The starting design is an antibody Fv modelled against a PH domain-containing protein from Flavobacteriaceae.

Target: MEERKKWLDAVEKFRIDINTIVICPHCEKGNLIVNDVAFDESEINKGGERFIECLTCGKFEIVLYRRPPENWYSKNNTNGLS

Starting design: VH: QVQLQESGPGLVKPSETLSLTCTVSGFPQKIPFDHWVRQAPGKGLEWLGVIYYNGRTNYNTPFTSRLTISVDTSKNQFSLKLSSVTAADTAVYYCARYELARGTHWGQGTLVTVSS VL: EIVLTQSPDFQSVTPKEKVTITCRASQSVEYKLHWYQQKPDQSPKLLIKHADILQSGIPSRFSGSGSGTDFTLTINSLEAEDAATYYCQQFFDSPWTFGQGTKLEIK

A model of the two together, with the target as the first chain:
Amino acid sequence: MEERKKWLDAVEKFRIDINTIVICPHCEKGNLIVNDVAFDESEINKGGERFIECLTCGKFEIVLYRRPPENWYSKNNTNGLS
Amino acid sequence: QVQLQESGPGLVKPSETLSLTCTVSGFPQKIPFDHWVRQAPGKGLEWLGVIYYNGRTNYNTPFTSRLTISVDTSKNQFSLKLSSVTAADTAVYYCARYELARGTHWGQGTLVTVSS
Amino acid sequence: EIVLTQSPDFQSVTPKEKVTITCRASQSVEYKLHWYQQKPDQSPKLLIKHADILQSGIPSRFSGSGSGTDFTLTINSLEAEDAATYYCQQFFDSPWTFGQGTKLEIK
């Protein structure tokens, strides 16, 4: 699955550099954005989900982290979310 | 705690439109995905569709021509309309909200009977 | 569409025993699988998310394992209140299908 591989590549790029610009693997038109939500907001380093979403087509990936990357919670986008 | 409650008519005539509303109350949600799921008497769970926080929808294939899911953010509600119903649409209808990282919260369910 | 097939459909069990329920997907769903419990006349309740993450408030006797196509829900020491129907659900690809369910009864 070539598109799936591109999504996994995007996940790795954000894990390394939260400020990287990644074009949506599905629509190839929008930029991906990242939002992190911990399972326990009082202990954010114990894990949670990274939500990666295309601003144009709305396709997304939900990444489980048990041990979050160093850039965890460093760039959350709240546009349209509350 | 997040609470969900289905409301709407429990009896719908064949060929008419089934219309339900889910009212959400409780703590604010960060990234909600709002679902409708149904369960025919004595049967398993059947996923109907979802409306994402950005307003996009996805419907289960058999329902794409008959199902509409919509949201009213000012009332904290989301709705289901299923047109051209038959007896096969008789079921308990559940609304559910998935909160990222927090899991899924379910309404109590409401029985809708399709009968003349 | 991804089909989830659970085994067994039905099991009569004795309290304190270990129970395993399987869910097999028609194609890989990676780890994107949830387990739900539904007691008679109640709404489903989330037990396990992402194949093996225990939901807050769920007893530790429940656990999940697996990835790809083969998943297992385990109840390590069955309690009487665990009599219910259990469903797996995948969220890898739309539609987010459920398995057909596994009903557990107490002997």

Residues are numbered sequentially along each chain. Every structure, gain and loss described here is computed, not measured.

The antibody sits mainly on the target's strands. Heavy-chain Ile31, Phe33, Tyr52 and Leu100 cover a hydrophobic patch formed by target Val37, Phe51, Phe60 and Ile62. Target Glu49 takes hydrogen bonds from both chains, while the light chain covers Phe39 and Leu64 and forms salt bridges with Arg4, Glu61 and Arg66. Each variant is made from, and compared with, the best design so far: the incumbent.

Problem: What does heavy-chain A101G with light-chain I53T/W96E do?

Solution: It is predicted to improve binding and becomes the incumbent. Gly101 gives up packing against target Val37 and Phe39 but keeps its backbone hydrogen bond to Glu49. Thr53 still meets target Phe39 and Leu64, and light-chain position 96 loses only a glancing contact with Phe60. These contacts do not readily explain the gain.

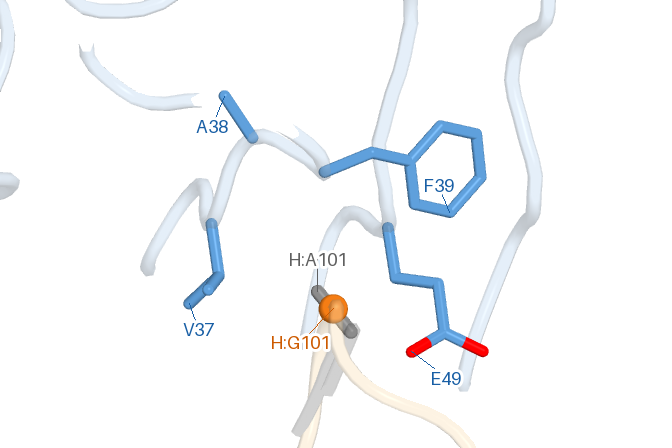
Heavy-chain A101G, with the old side chain gray, the new residue orange, and target Val37, Phe39 and Glu49 blue. Only one of the repeated predictions is pictured each time, with dashes for its possible hydrogen bonds; the text goes by what most predictions agree on, which may be fewer bonds.

Problem: How does heavy-chain F33N/L100Y/G101Y fare?

Solution: It greatly underperforms in silico, with no reliable bound arrangement. Phe33 and Leu100 both lay against target Phe51 and Ile62. Asparagine probably covers that patch poorly, and two tyrosines may crowd it.

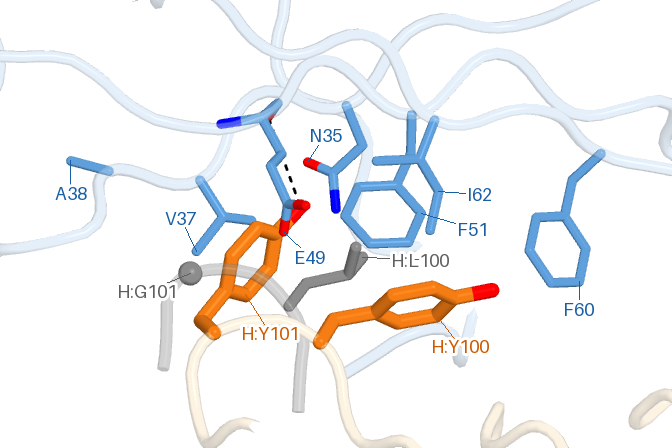
Heavy-chain L100Y/G101Y with target Val37, Glu49, Phe51 and Ile62.

Problem: What follows from heavy-chain Y98P with light-chain K32S/T53S?

Solution: A large predicted loss follows, and the antibody's placement becomes uncertain. Proline cannot reproduce Tyr98's hydrogen bond to target Glu49, nor serine Lys32's salt bridge to Glu61, so lost polar anchors are a plausible cause.

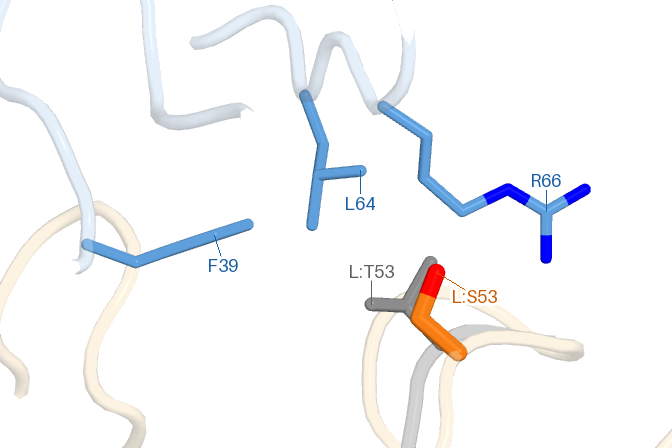
Light-chain T53S, overlaid on the earlier pose, with target Phe39, Leu64 and Arg66.

Problem: How does heavy-chain G101P with light-chain E30D/T53I compare?

Solution: The modelled interaction gets much weaker. Pro101 packs along target Val37 to Phe39 but lacks the backbone NH to bond with Glu49. The shorter Asp30 also drops the salt bridge to target Arg4.

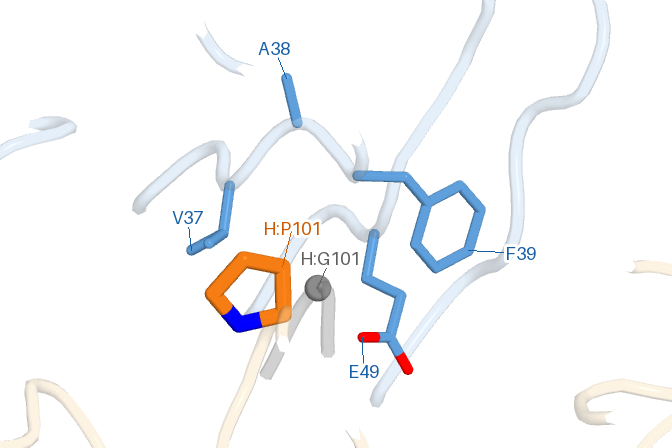
Heavy-chain G101P beside target Val37, Ala38, Phe39 and Glu49.

Problem: What is the effect of light-chain K32W/H50Y/T53M?

Solution: It is predicted to destabilize the complex severely. Trp32 adds packing and Tyr50 keeps a bond to target Glu49, but Lys32's links to target Glu61 and the Ile62 backbone disappear. Added bulk seems a poor substitute for them.

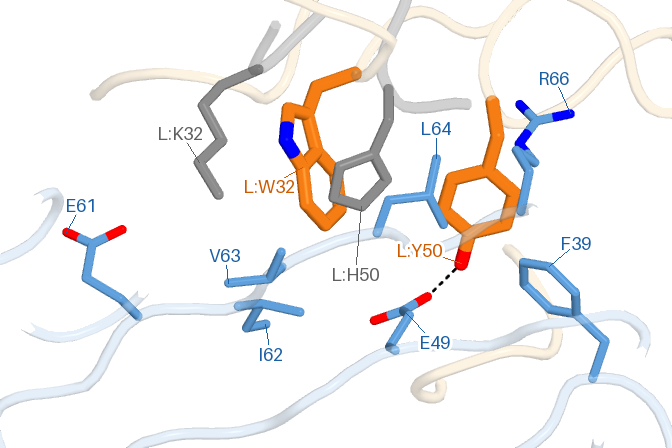
Light-chain K32W/H50Y near target Glu49, Glu61, Ile62 and Leu64.

Problem: What happens with heavy-chain I31F/Y52K/L100N?

Solution: Predicted binding falls sharply. Phe31 reaches more of the target, but Lys52 only grazes target Phe60 and Asn100 hardly meets the patch leucine filled. These polar side chains probably suit the oily surface badly.

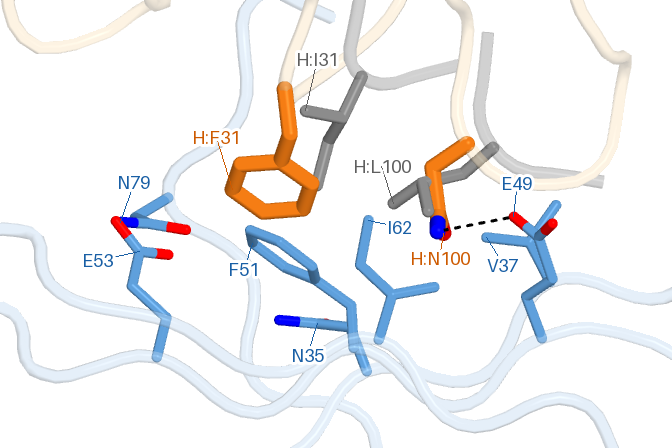
Heavy-chain I31F/L100N with target Asn35, Val37, Phe51 and Ile62.

Problem: How does heavy-chain T104V with light-chain T53L/S94L perform?

Solution: It underperforms in silico. Leu53 keeps target Phe39 but loses Leu64. The other edited positions make no lasting target contact before or after, though indirect effects remain possible.

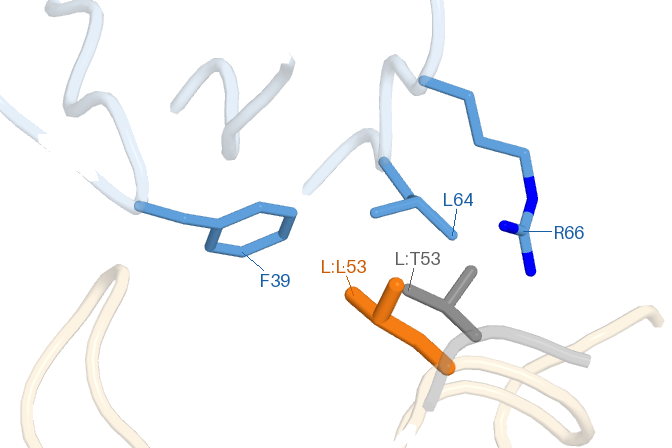
Light-chain T53L with target Phe39, Leu64 and Arg66.

Problem: What does heavy-chain P28S/K30P/P32H do?

Solution: It is predicted to stabilize the complex and becomes the incumbent. Lys30's contacts with target Val37 and Glu41 go, and none of the new residues engages the target firmly. Elsewhere, heavy-chain Ile31 gains packing on target Asn35, Tyr98 packs against Glu49, and Arg102 bonds to the Ala38 backbone, while Leu100 leaves Ile62. The edits may act through loop shape.

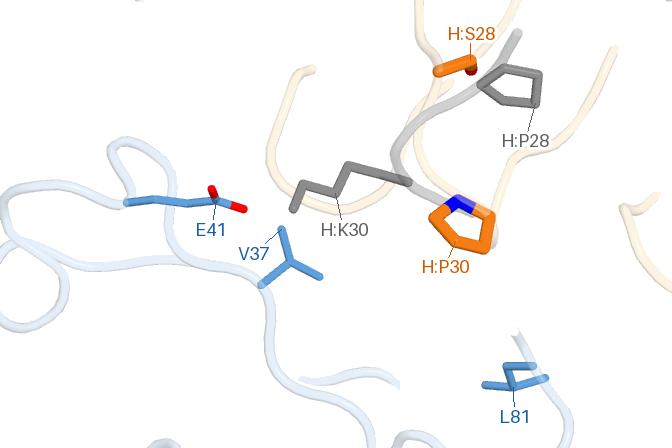
Heavy-chain P28S/K30P with target Val37, Glu41 and Leu81.

Problem: What comes of heavy-chain I31Y/G101I with light-chain K32A?

Solution: The predicted loss is large, and no dependable pose emerges. Alanine cannot make Lys32's salt bridge to target Glu61, and the larger heavy-chain residues may fit poorly beside target Phe51 and Glu49.

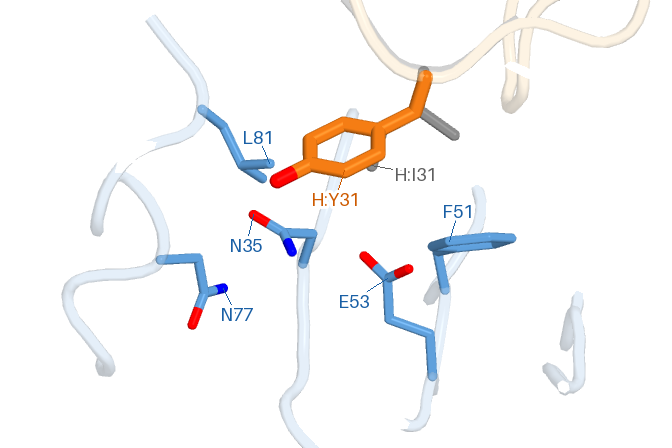
Heavy-chain I31Y, overlaid on the earlier pose, with target Asn35, Phe51 and Glu53.

Problem: How does heavy-chain F33D/E99D with light-chain K32F fare?

Solution: It is predicted to impair binding greatly, and its contacts cannot be assigned with confidence. Glu99 scarcely met the target, so likelier causes are the charge replacing Phe33 on the hydrophobic patch and the removal of Lys32 opposite target Glu61.

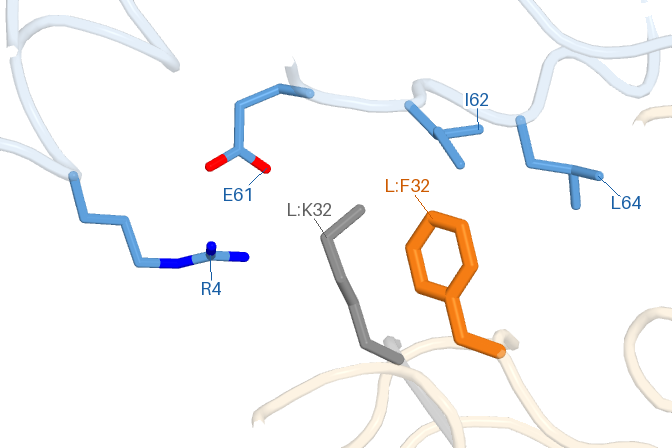
Light-chain K32F with target Arg4, Glu61, Ile62 and Leu64.

Problem: What results from heavy-chain L100Q with light-chain E30Q/T53E?

Solution: The modelled interaction becomes far weaker. Gln100 trades packing on target Phe51 for hydrogen bonds to the target backbone. Neutral Gln30 loses target Arg4, and Glu53 pairs with Arg66 but leaves Leu64. The new polar bonds apparently do not repay these losses.

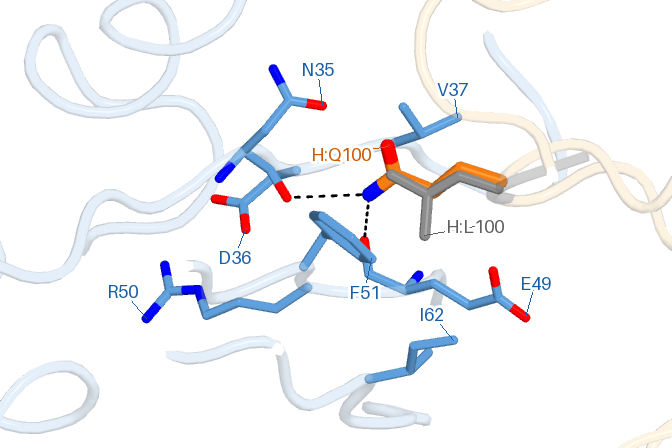
Heavy-chain L100Q among target Asn35, Val37, Glu49 and Phe51.

Problem: How does heavy-chain G101F with light-chain D52T/T53W compare?

Solution: It underperforms by a wide margin in silico. Phe101 and Trp53 retain their predecessors' contacts, but Thr52 reduces the salt bridge with target Arg66 to a hydrogen bond. Heavy-chain Tyr98 and Arg102 also lose contacts, suggesting that added bulk shifts their loop.

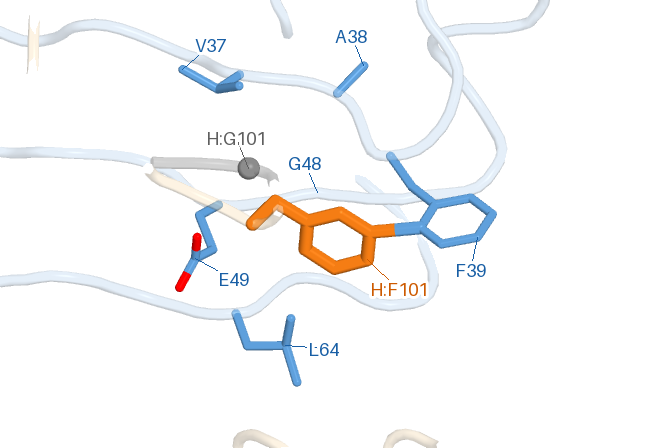
Heavy-chain G101F near target Ala38, Phe39 and Glu49.

Problem: What is the effect of heavy-chain F33I/Y53M/R56Y?

Solution: This is a large predicted loss. Ile33 holds target Phe60 but loses Phe51 and Ile62. Met53 forfeits tyrosine's packing and its hydrogen bond to target Glu53, and Tyr56 leaves target Cys57 and Gly58.

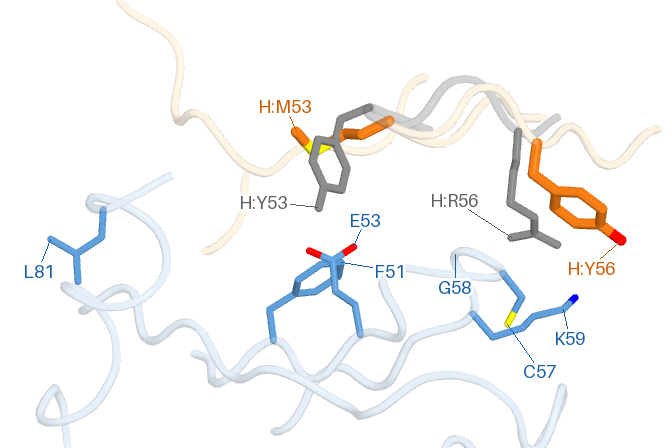
Heavy-chain Y53M/R56Y with target Phe51, Glu53, Cys57 and Lys59.

Problem: What happens with heavy-chain R102A and light-chain T53I/F92G?

Solution: The modelled interaction gets weaker. Ala102 loses arginine's links to target Ala38 and Glu41, Gly92 leaves target Arg4, and Ile53 no longer meets Arg66. Any of these could contribute.

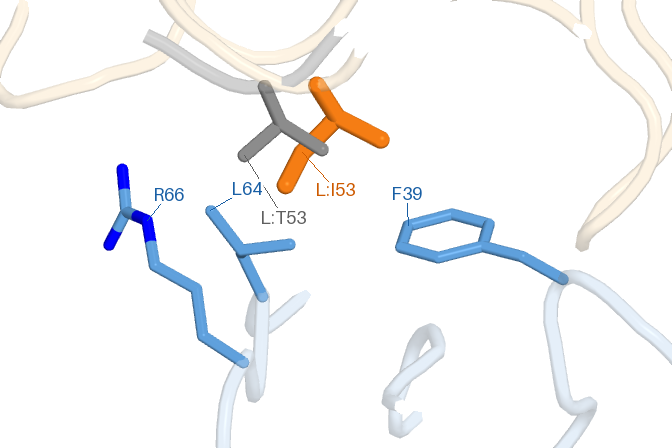
Light-chain T53I with target Phe39, Leu64 and Arg66.

Problem: How does heavy-chain L100W/G101K with light-chain T53W perform?

Solution: It is predicted to destabilize the complex greatly, leaving no trustworthy pose. All three residues grow where smaller ones sat against target Phe51, Glu49 and Phe39, so crowding is plausible.

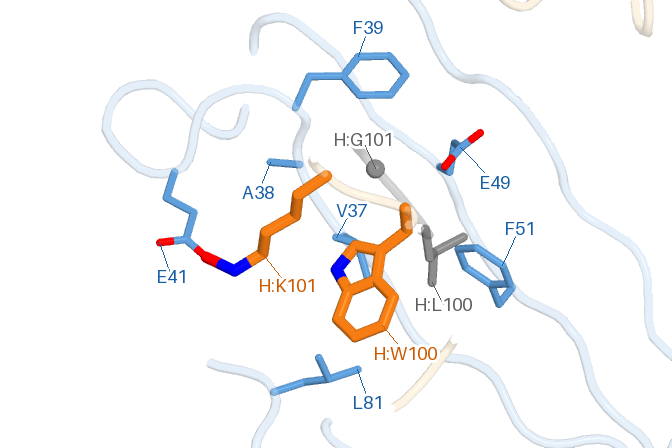
Heavy-chain L100W/G101K with target Val37, Phe39, Glu49 and Phe51.

The best design overall carries heavy-chain P28S/K30P/P32H/A101G and light-chain I53T/W96E. It far outperforms the start in silico, and its interface is predicted with confidence.

Final design: VH: QVQLQESGPGLVKPSETLSLTCTVSGFSQPIHFDHWVRQAPGKGLEWLGVIYYNGRTNYNTPFTSRLTISVDTSKNQFSLKLSSVTAADTAVYYCARYELGRGTHWGQGTLVTVSS VL: EIVLTQSPDFQSVTPKEKVTITCRASQSVEYKLHWYQQKPDQSPKLLIKHADTLQSGIPSRFSGSGSGTDFTLTINSLEAEDAATYYCQQFFDSPETFGQGTKLEIK

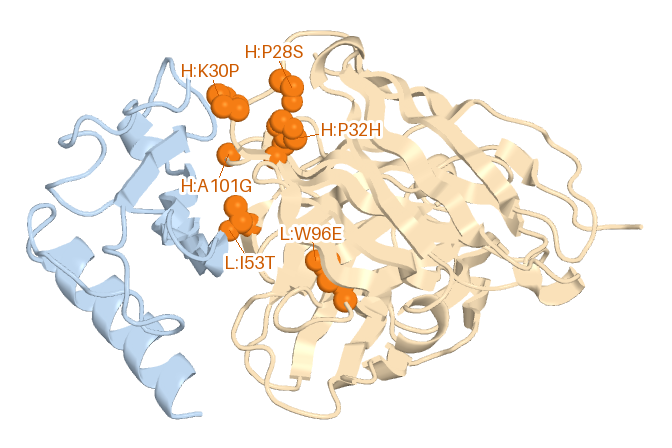
The final complex, with the target pale blue, the antibody pale orange and side chains that differ from the start as orange spheres.

Because edits always came in groups, preferences at single positions are inferences. The predictions favor hydrophobic cover for target Val37, Phe51, Phe60 and Ile62, supplied by aliphatic heavy-chain Ile31 and Leu100 and aromatic Phe33 and Tyr52. They also favor hydrogen bonds to target Glu49 from light-chain His50, heavy-chain Tyr98 and the backbone of heavy-chain Gly101, and to target Glu53 from heavy-chain Tyr53.

Around this core, the favored design pairs charges: light-chain Glu30, Lys32 and Asp52 meet target Arg4, Glu61 and Arg66, and heavy-chain Arg102 meets target Glu41. A compact threonine at light-chain 53 rests on target Phe39 and Leu64. The predictions argue against polar replacements on the hydrophobic patch, large aromatics at heavy-chain 100, bulk or proline at heavy-chain 101, and trading light-chain Lys32 for extra packing.